# Side-chain swaps in a nanobody against a DUF503 protein

Our target is a bacterial protein containing DUF503: MGMVIGFGTISLRLPENNTLKGKRKIIKSILGKMKNTFNVSAAEVDYNDVHRKAEIGFSMVGNETGHINSKMDKLINMVDDSGIAELIDTQIEIMHC

Our starting nanobody, numbered sequentially along its chain, is: QVQLVESGGGLVQAGGSLRLSCAASGFSRRIILMGWYRQAPGKEREFVAAIIVIDDSTYYADSVKGRFTISRDNAKNTVYLQMNSLKPEDTAVYYCAVGSIDRSSGGKFQWYWGQGTQVTVSS

The two are predicted to dock like this:
Amino acid sequence: MGMVIGFGTISLRLPENNTLKGKRKIIKSILGKMKNTFNVSAAEVDYNDVHRKAEIGFSMVGNETGHINSKMDKLINMVDDSGIAELIDTQIEIMHC
Amino acid sequence: QVQLVESGGGLVQAGGSLRLSCAASGFSRRIILMGWYRQAPGKEREFVAAIIVIDDSTYYADSVKGRFTISRDNAKNTVYLQMNSLKPEDTAVYYCAVGSIDRSSGGKFQWYWGQGTQVTVSS
């Protein structure tokens, strides 16, 4: 059983947000929670200058595909349940090393 | 539109070094990872190294750890594989791989592969 990398993107809409400063505060909070709860690499990867949208990329590593899938599902559910951003879409993939 | 251009392969004596390059063009801003795979004659394609674009985390196959280093140049959208202390068993065609998401928010993850560059290590 080798190394498994799970990665993907989460597309968000911020319908109530009117400023880039406000967006950065919201996204910083979401990124912090992802990193602290799931020990993942995460950053905003698109729409950086668009105040009502964000694309967050993430990656995590493990040694078992089922575990990585479960962890990604939990991470996505946490973001969806946050209440401060609307989840539009997710894309995920598993790489076996 | 999407292009991966590999270079740097060749013939080298055991113990020598080579540096492979892969220039990626035509991609959206959603490149997620870049890496290298290799395939020796009569064998399955195997993972060599990967770098995660988000934070430059790197991963290596056990057979190359300590000898190979993957890196990238964000300004040029280029990934490198520095191959040191080469062994005859490193002989293979080396393929650049890029994992990317379409520009649309509903797009799918896609793998893109280079044509490959031959690395031959003589004993």

Every structure and every effect on binding here comes from a prediction model, and none from a laboratory measurement.

## I54A+Y59F

I54A+Y59F, applied to the starting nanobody, yields a looser predicted binder. In the binder's CDR2, Ile54 rests against the target's Ala43, Gly57 and Phe58, while Tyr59 covers its Met3, Ile5 and Val61. Alanine gives up hydrophobic bulk and phenylalanine gives up a hydroxyl. Either loss could matter, and the candidate cannot be placed reliably on the target. The starting design remains the parent, meaning the best design so far, on which we build next.

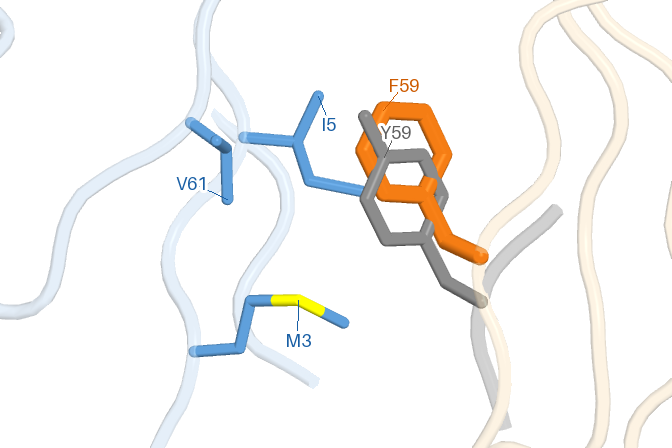
Y59F beside target Met3, Ile5 and Val61, with the old side chain gray, the new one orange and target residues blue. Throughout, dashed lines are the polar contacts of just the one model drawn; some don't hold up in repeat predictions, and the text doesn't count them.

## S57Y+F109Y

The S57Y+F109Y variant is predicted to engage the target less strongly than the parent does. The binder's Ser57 only grazes target Ser41, whereas its Phe109, in CDR3, lies against target Phe7 and Glu93. Tyrosine could crowd the first site or bury a hydroxyl at the second, but we have no trustworthy complex to check. We keep neither swap.

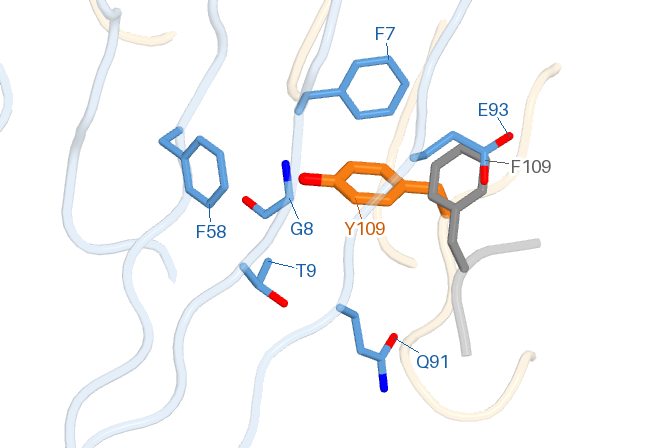
F109Y among target Phe7, Gly8, Thr9, Phe58, Gln91 and Glu93.

## I101L+G106Y

With I101L+G106Y, both in CDR3, predicted affinity is about maintained. The binder's Ile101 leans on target Gln91, while leucine merely brushes target Thr9 and Glu55. Binder Gly106 skims that same glutamine, and tyrosine finds no lasting partner. Apparently the loop tolerates these hydrophobic shapes without profiting from them, so the parent stays.

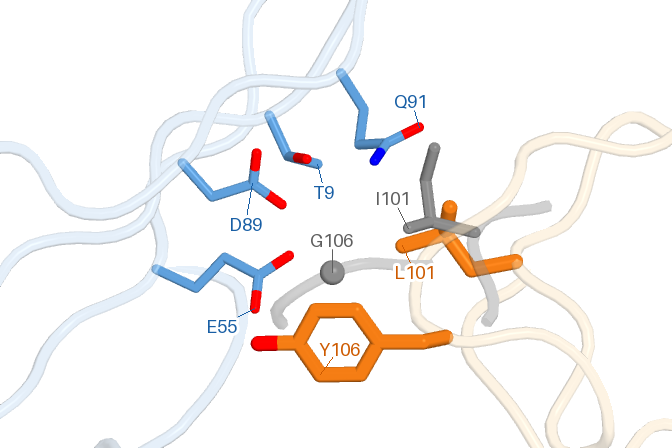
I101L+G106Y with target Thr9, Glu55, Asp89 and Gln91.

## F109R

F109R alone yields a looser binder in the model, with no dependable placement, and we discard it. This time we can assign the loss to one position. The binder's aromatic ring, which meets target Phe7 and Glu93, becomes a flexible, charged chain. You might expect arginine to pair with that glutamate, but the result suggests that a flat, nonpolar surface is worth more here.

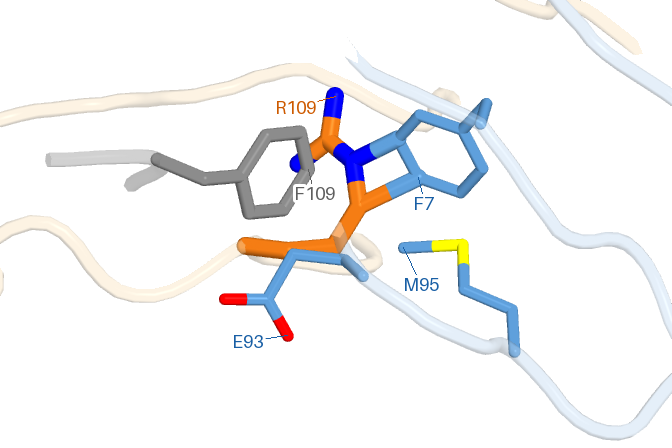
F109R near target Phe7, Glu93 and Met95.

## G107P+F109L

The G107P+F109L variant is expected to hold the target less strongly than the parent does. In CDR3, Gly107 makes a backbone hydrogen bond to target Gln91. Proline restricts the backbone and lacks an amide hydrogen, while leucine at 109 removes the ring beside target Phe7. Both are plausible costs, though the candidate's binding geometry is uncertain. The parent stands.

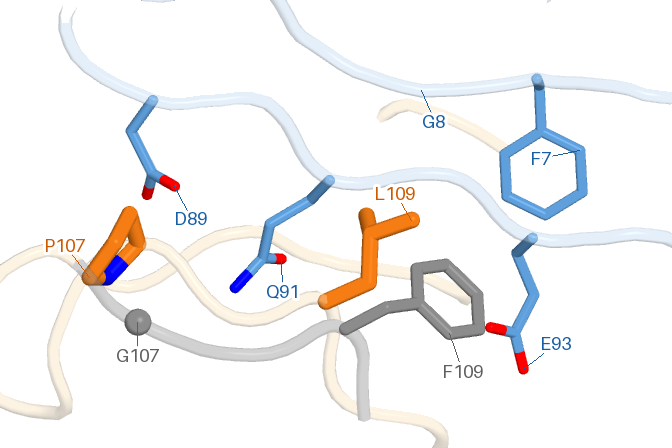
G107P+F109L with target Phe7, Gly8, Asp89, Gln91 and Glu93.

## G99A

The G99A variant's predicted affinity increases. Gly99, in CDR3, has no stable contact, but alanine reaches target Phe7. The binder's Trp111 also gains packing against that ring and a hydrogen bond to target Glu93. One methyl group seems to fill a small gap and help seat the tryptophan. This candidate becomes the parent.

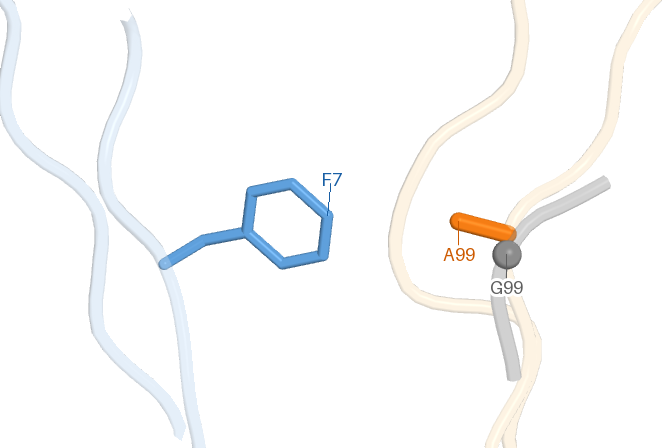
G99A next to target Phe7.

## I32R+L33K

I32R+L33K yields a far looser predicted binder, and we drop it. In CDR1, Ile32 and Leu33 both press on target Phe7, and the leucine also meets target Met95. The candidate has no reliable bound arrangement. A likely reason is that charged groups must shed water to approach this oily patch, which offers them little in return.

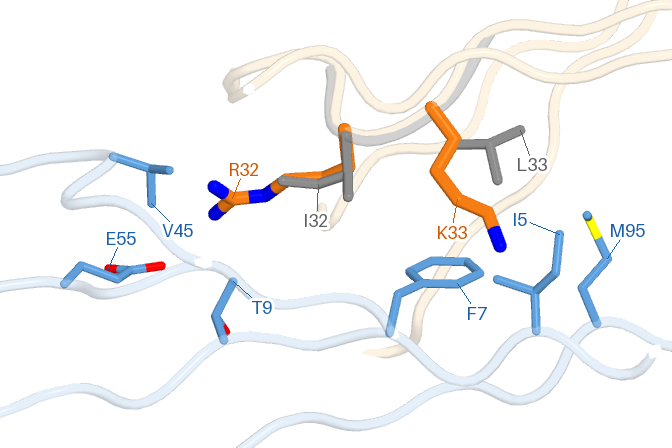
I32R+L33K laid onto the parent's pose, with target Ile5, Phe7, Thr9, Val45, Glu55 and Met95.

## S104G+S105P

The S104G+S105P variant is modelled as engaging the target more strongly than the parent does. Neither CDR3 serine has a steady partner. Now Gly104 lightly touches target Ser11, Tyr47 and Glu55, and the binder's Pro105 sits against target Ile88 and Asp89, although its Trp111 loses contact with target Phe7. Glycine permits unusual backbone angles and proline limits motion, so together they may shape a useful turn. We carry both forward.

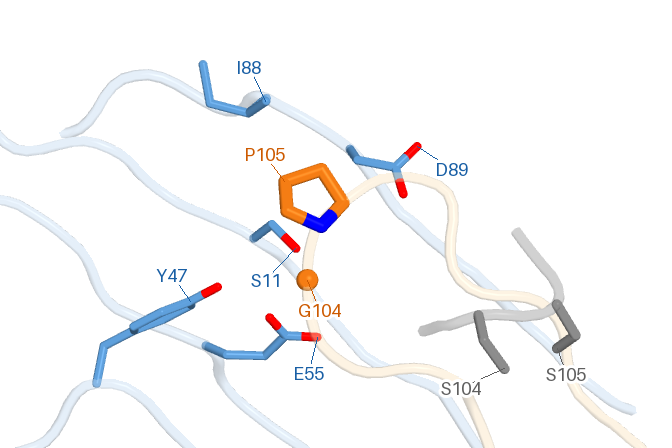
S104G+S105P, with the old binder laid onto the new pose, beside target Ser11, Tyr47, Glu55, Ile88 and Asp89.

## I32F+L33V

With I32F+L33V, computed affinity rises. At binder position 32, phenylalanine keeps the contact with target Phe7 and extends to target Thr9 and Gly57. The smaller valine at 33 still meets target Phe7 and Met95. Elsewhere, the binder's Tyr37, Pro105 and Trp111 pick up target Met95, Ser11 and Phe7, respectively. Redistributing nonpolar bulk in CDR1 seems to improve the fit, and the pair enters the parent together.

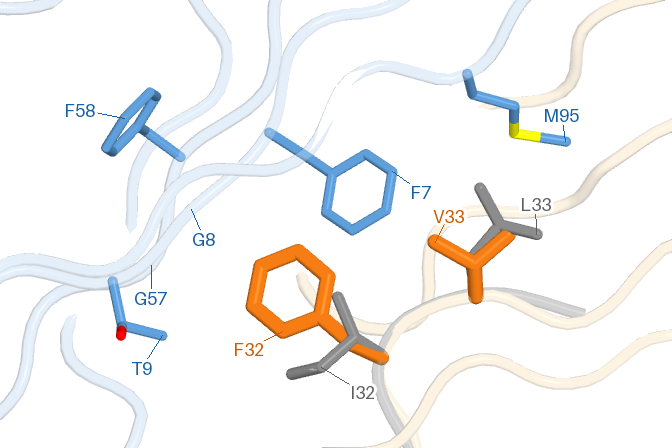
I32F+L33V with target Phe7, Gly8, Thr9, Gly57, Phe58 and Met95.

## F32I+P105Y

F32I+P105Y, applied to this parent, is predicted to yield a much looser binder. Back at isoleucine, binder position 32 retains only target Phe7. Tyrosine at 105 meets target Tyr47 in place of Ser11, Ile88 and Asp89. The binder's Arg30 also loses a hydrogen bond to the backbone of target Val45, and its Tyr37 and Arg103 lose packing. A smaller CDR1 footprint and a less constrained CDR3 may both contribute. Neither swap stays.

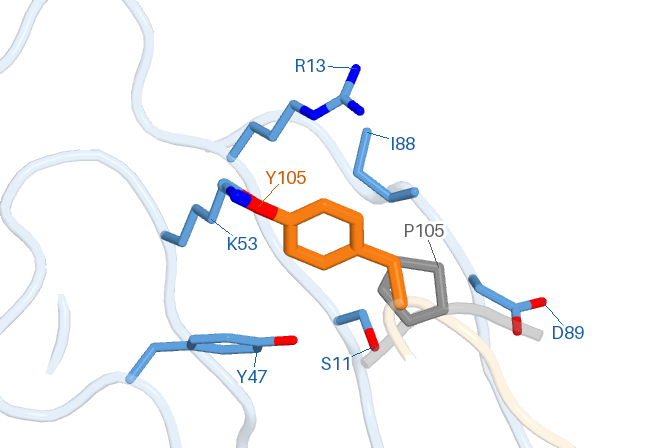
P105Y among target Ser11, Arg13, Tyr47, Lys53, Ile88 and Asp89.

## D55S+G104L

The D55S+G104L variant engages the target less strongly than the parent in the prediction. In CDR2, Asp55 hydrogen-bonds to target Ser41, whereas the shorter serine only skims target Ser41 and Ser59. Leucine at binder position 104 loses glycine's light contacts, and neighboring Pro105 comes away from target Ser11 and Ile88. The lost bond, a disturbed turn or both could be responsible. We keep the parent.

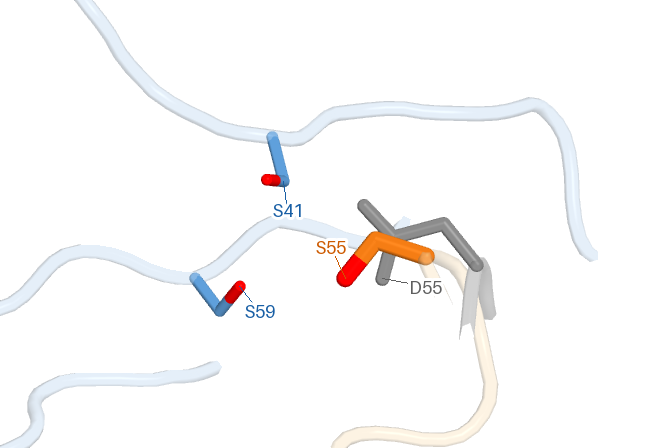
D55S beside target Ser41 and Ser59.

## F32L+D55Q

The F32L+D55Q variant's expected affinity decreases. The binder's Gln55 actually looks well connected, hydrogen-bonding to target Ser59 and to the backbone of target Ser41 and Phe58. But its Leu32 scarcely reaches target Phe7, and its Ala99 loses that ring too, while Arg103 and Pro105 in CDR3 also shed contacts. Perhaps added polar bonds cannot repay lost packing, though the swaps are not tested separately. We take neither.

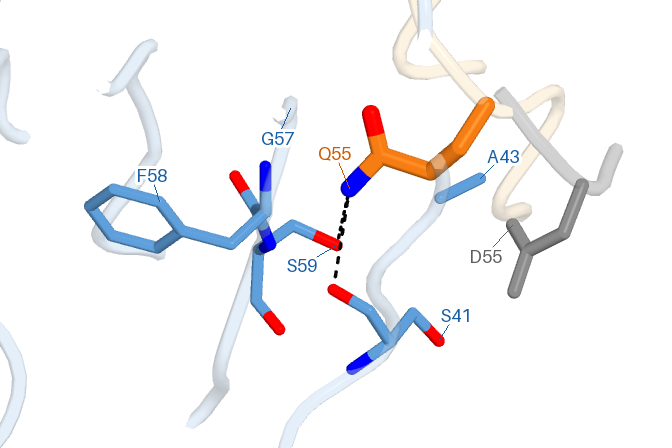
D55Q with target Ser41, Ala43, Gly57, Phe58 and Ser59.

## G107S+K108E

G107S+K108E yields a predicted binder roughly equivalent to the parent. In CDR3, serine preserves glycine's backbone hydrogen bond to target Gln91, and position 108 only brushes that residue with either charge. The binder's Pro105 loses target Ser11 at no evident net cost. These side chains appear peripheral, and the parent is unchanged.

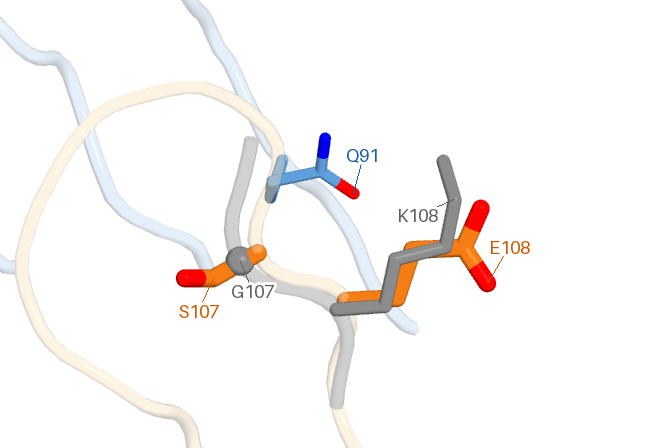
G107S+K108E near target Gln91.

## I101R+K108E

The I101R+K108E variant is predicted to grip the target more strongly than the parent does. The binder's Ile101 simply lies against target Thr9 and Gln91. Arginine keeps the glutamine contact, hydrogen-bonds to the threonine and forms salt bridges with target Glu55 and Asp89. Binder Glu108 still only grazes the surface.

Other contacts shift: the binder's Gly106 gains a backbone hydrogen bond to target Gln91 and its Ile52 meets target Ile5, while its Arg30 loses a salt bridge to target Asp46. Matching the acidic patch is the likeliest explanation, but arginine is never tried alone. Both swaps go forward.

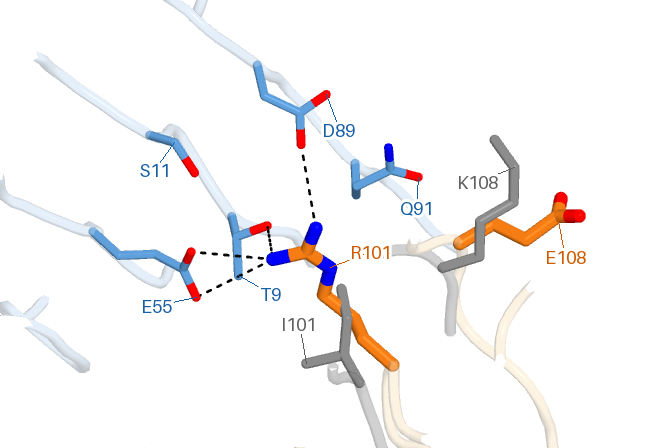
I101R+K108E with target Thr9, Ser11, Glu55, Asp89 and Gln91.

## V53T

With V53T, modelled affinity increases, and this candidate becomes the parent. The swap replaces a methyl with a hydroxyl in CDR2, keeping a similar branched shape. Neither residue makes steady contact with the target, so the contacts do not explain the gain.

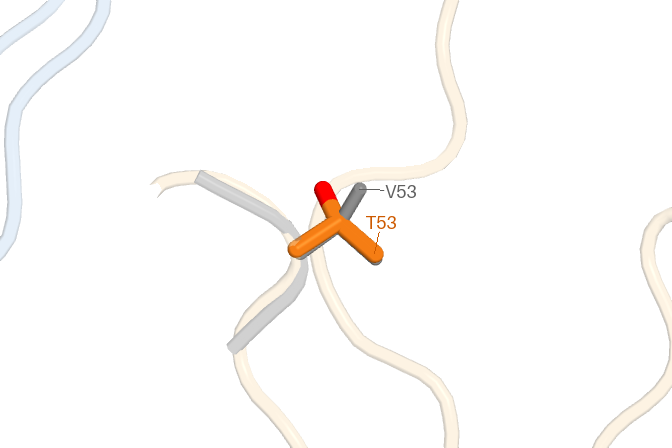
V53T, with no target residue close enough to be drawn.

## V33L+I52R

V33L+I52R yields a far looser binder in the model, with no convincing placement. The parent's Val33 touches target Phe7 and Met95, and its Ile52, in CDR2, touches target Ile5. Leucine at 33 fits in earlier designs, so a long, charged arginine against a nonpolar residue is the more natural suspect, although this pair cannot prove it. We leave both behind.

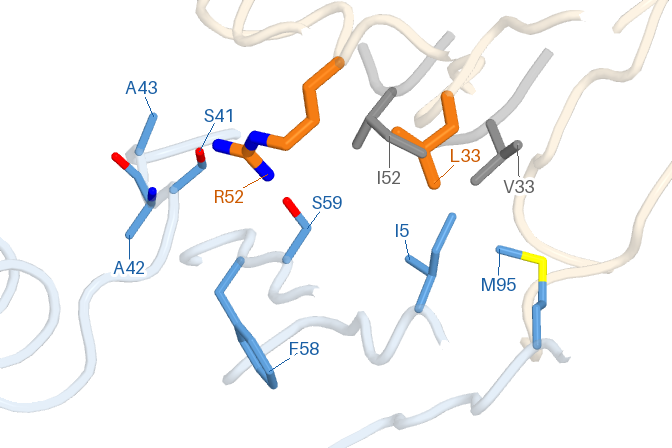
V33L+I52R with target Ile5, Ser41, Ala42, Ala43, Phe58, Ser59 and Met95.

## R30E+W111I

The R30E+W111I variant is expected to engage the target much less strongly than the parent does. In CDR1, glutamate keeps arginine's contact with target Val45, but brings negative charge toward an acidic region. In CDR3, isoleucine retains target Met95 while losing tryptophan's packing against target Phe7 and its hydrogen bond to target Glu93. Other contacts rearrange, with binder Tyr37 gaining target Met95 and His96, and binder Tyr59 losing target Ile5. Repulsion and the missing ring could each hurt, and we keep the parent.

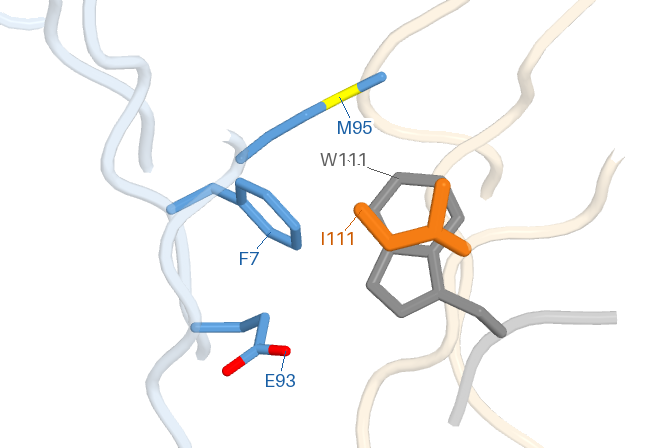
W111I beside target Phe7, Glu93 and Met95.

## I32F+L33V+V53T+G99A+I101R+S104G+S105P+K108E

Our best design is the V53T candidate, which carries all these swaps. It is predicted to bind far better than the start, with a confidently modelled interface lying mostly on the target's strands.

Here is its sequence: QVQLVESGGGLVQAGGSLRLSCAASGFSRRIFVMGWYRQAPGKEREFVAAIITIDDSTYYADSVKGRFTISRDNAKNTVYLQMNSLKPEDTAVYYCAVASRDRGPGGEFQWYWGQGTQVTVSS

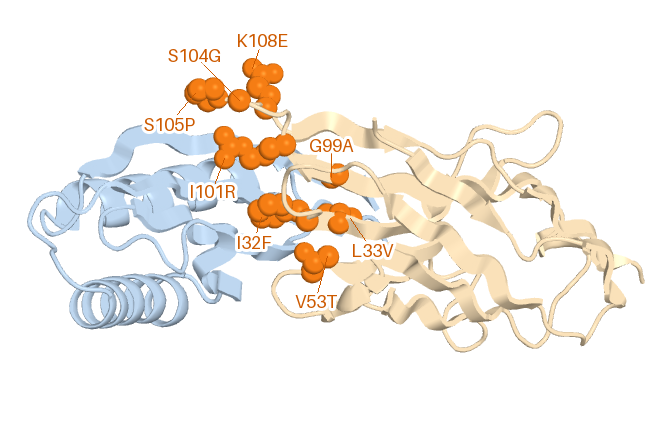
The final complex, with the target pale blue, the binder pale orange and side chains that differ from the start as orange spheres.

So what does this target want? Around its Phe7 and Met95, the predictions favor closely fitted nonpolar side chains: aromatics at binder positions 32, 109 and 111, valine at 33 and a small alanine at 99. The binder's Ile52, Ile54 and Tyr59 extend that cover over target Ile5, Phe58 and Val61, and its framework Phe47 meets target Met95 and Cys97.

For the polar surface, they favor binder Arg101 reaching target Glu55 and Asp89, binder Asp55 bonding to target Ser41, and CDR3 backbone bonding to target Gln91. They also favor the binder's Gly104 and Pro105 as a pair, and its Thr53 for reasons we cannot see.

They argue against putting charge on the hydrophobic patch, trading away the aromatic rings, or placing bulky residues in the glycine–proline pair. Since most swaps come in pairs, the firmest single-position lessons are the predicted preferences for alanine over glycine at 99, threonine over valine at 53, and phenylalanine over arginine at 109.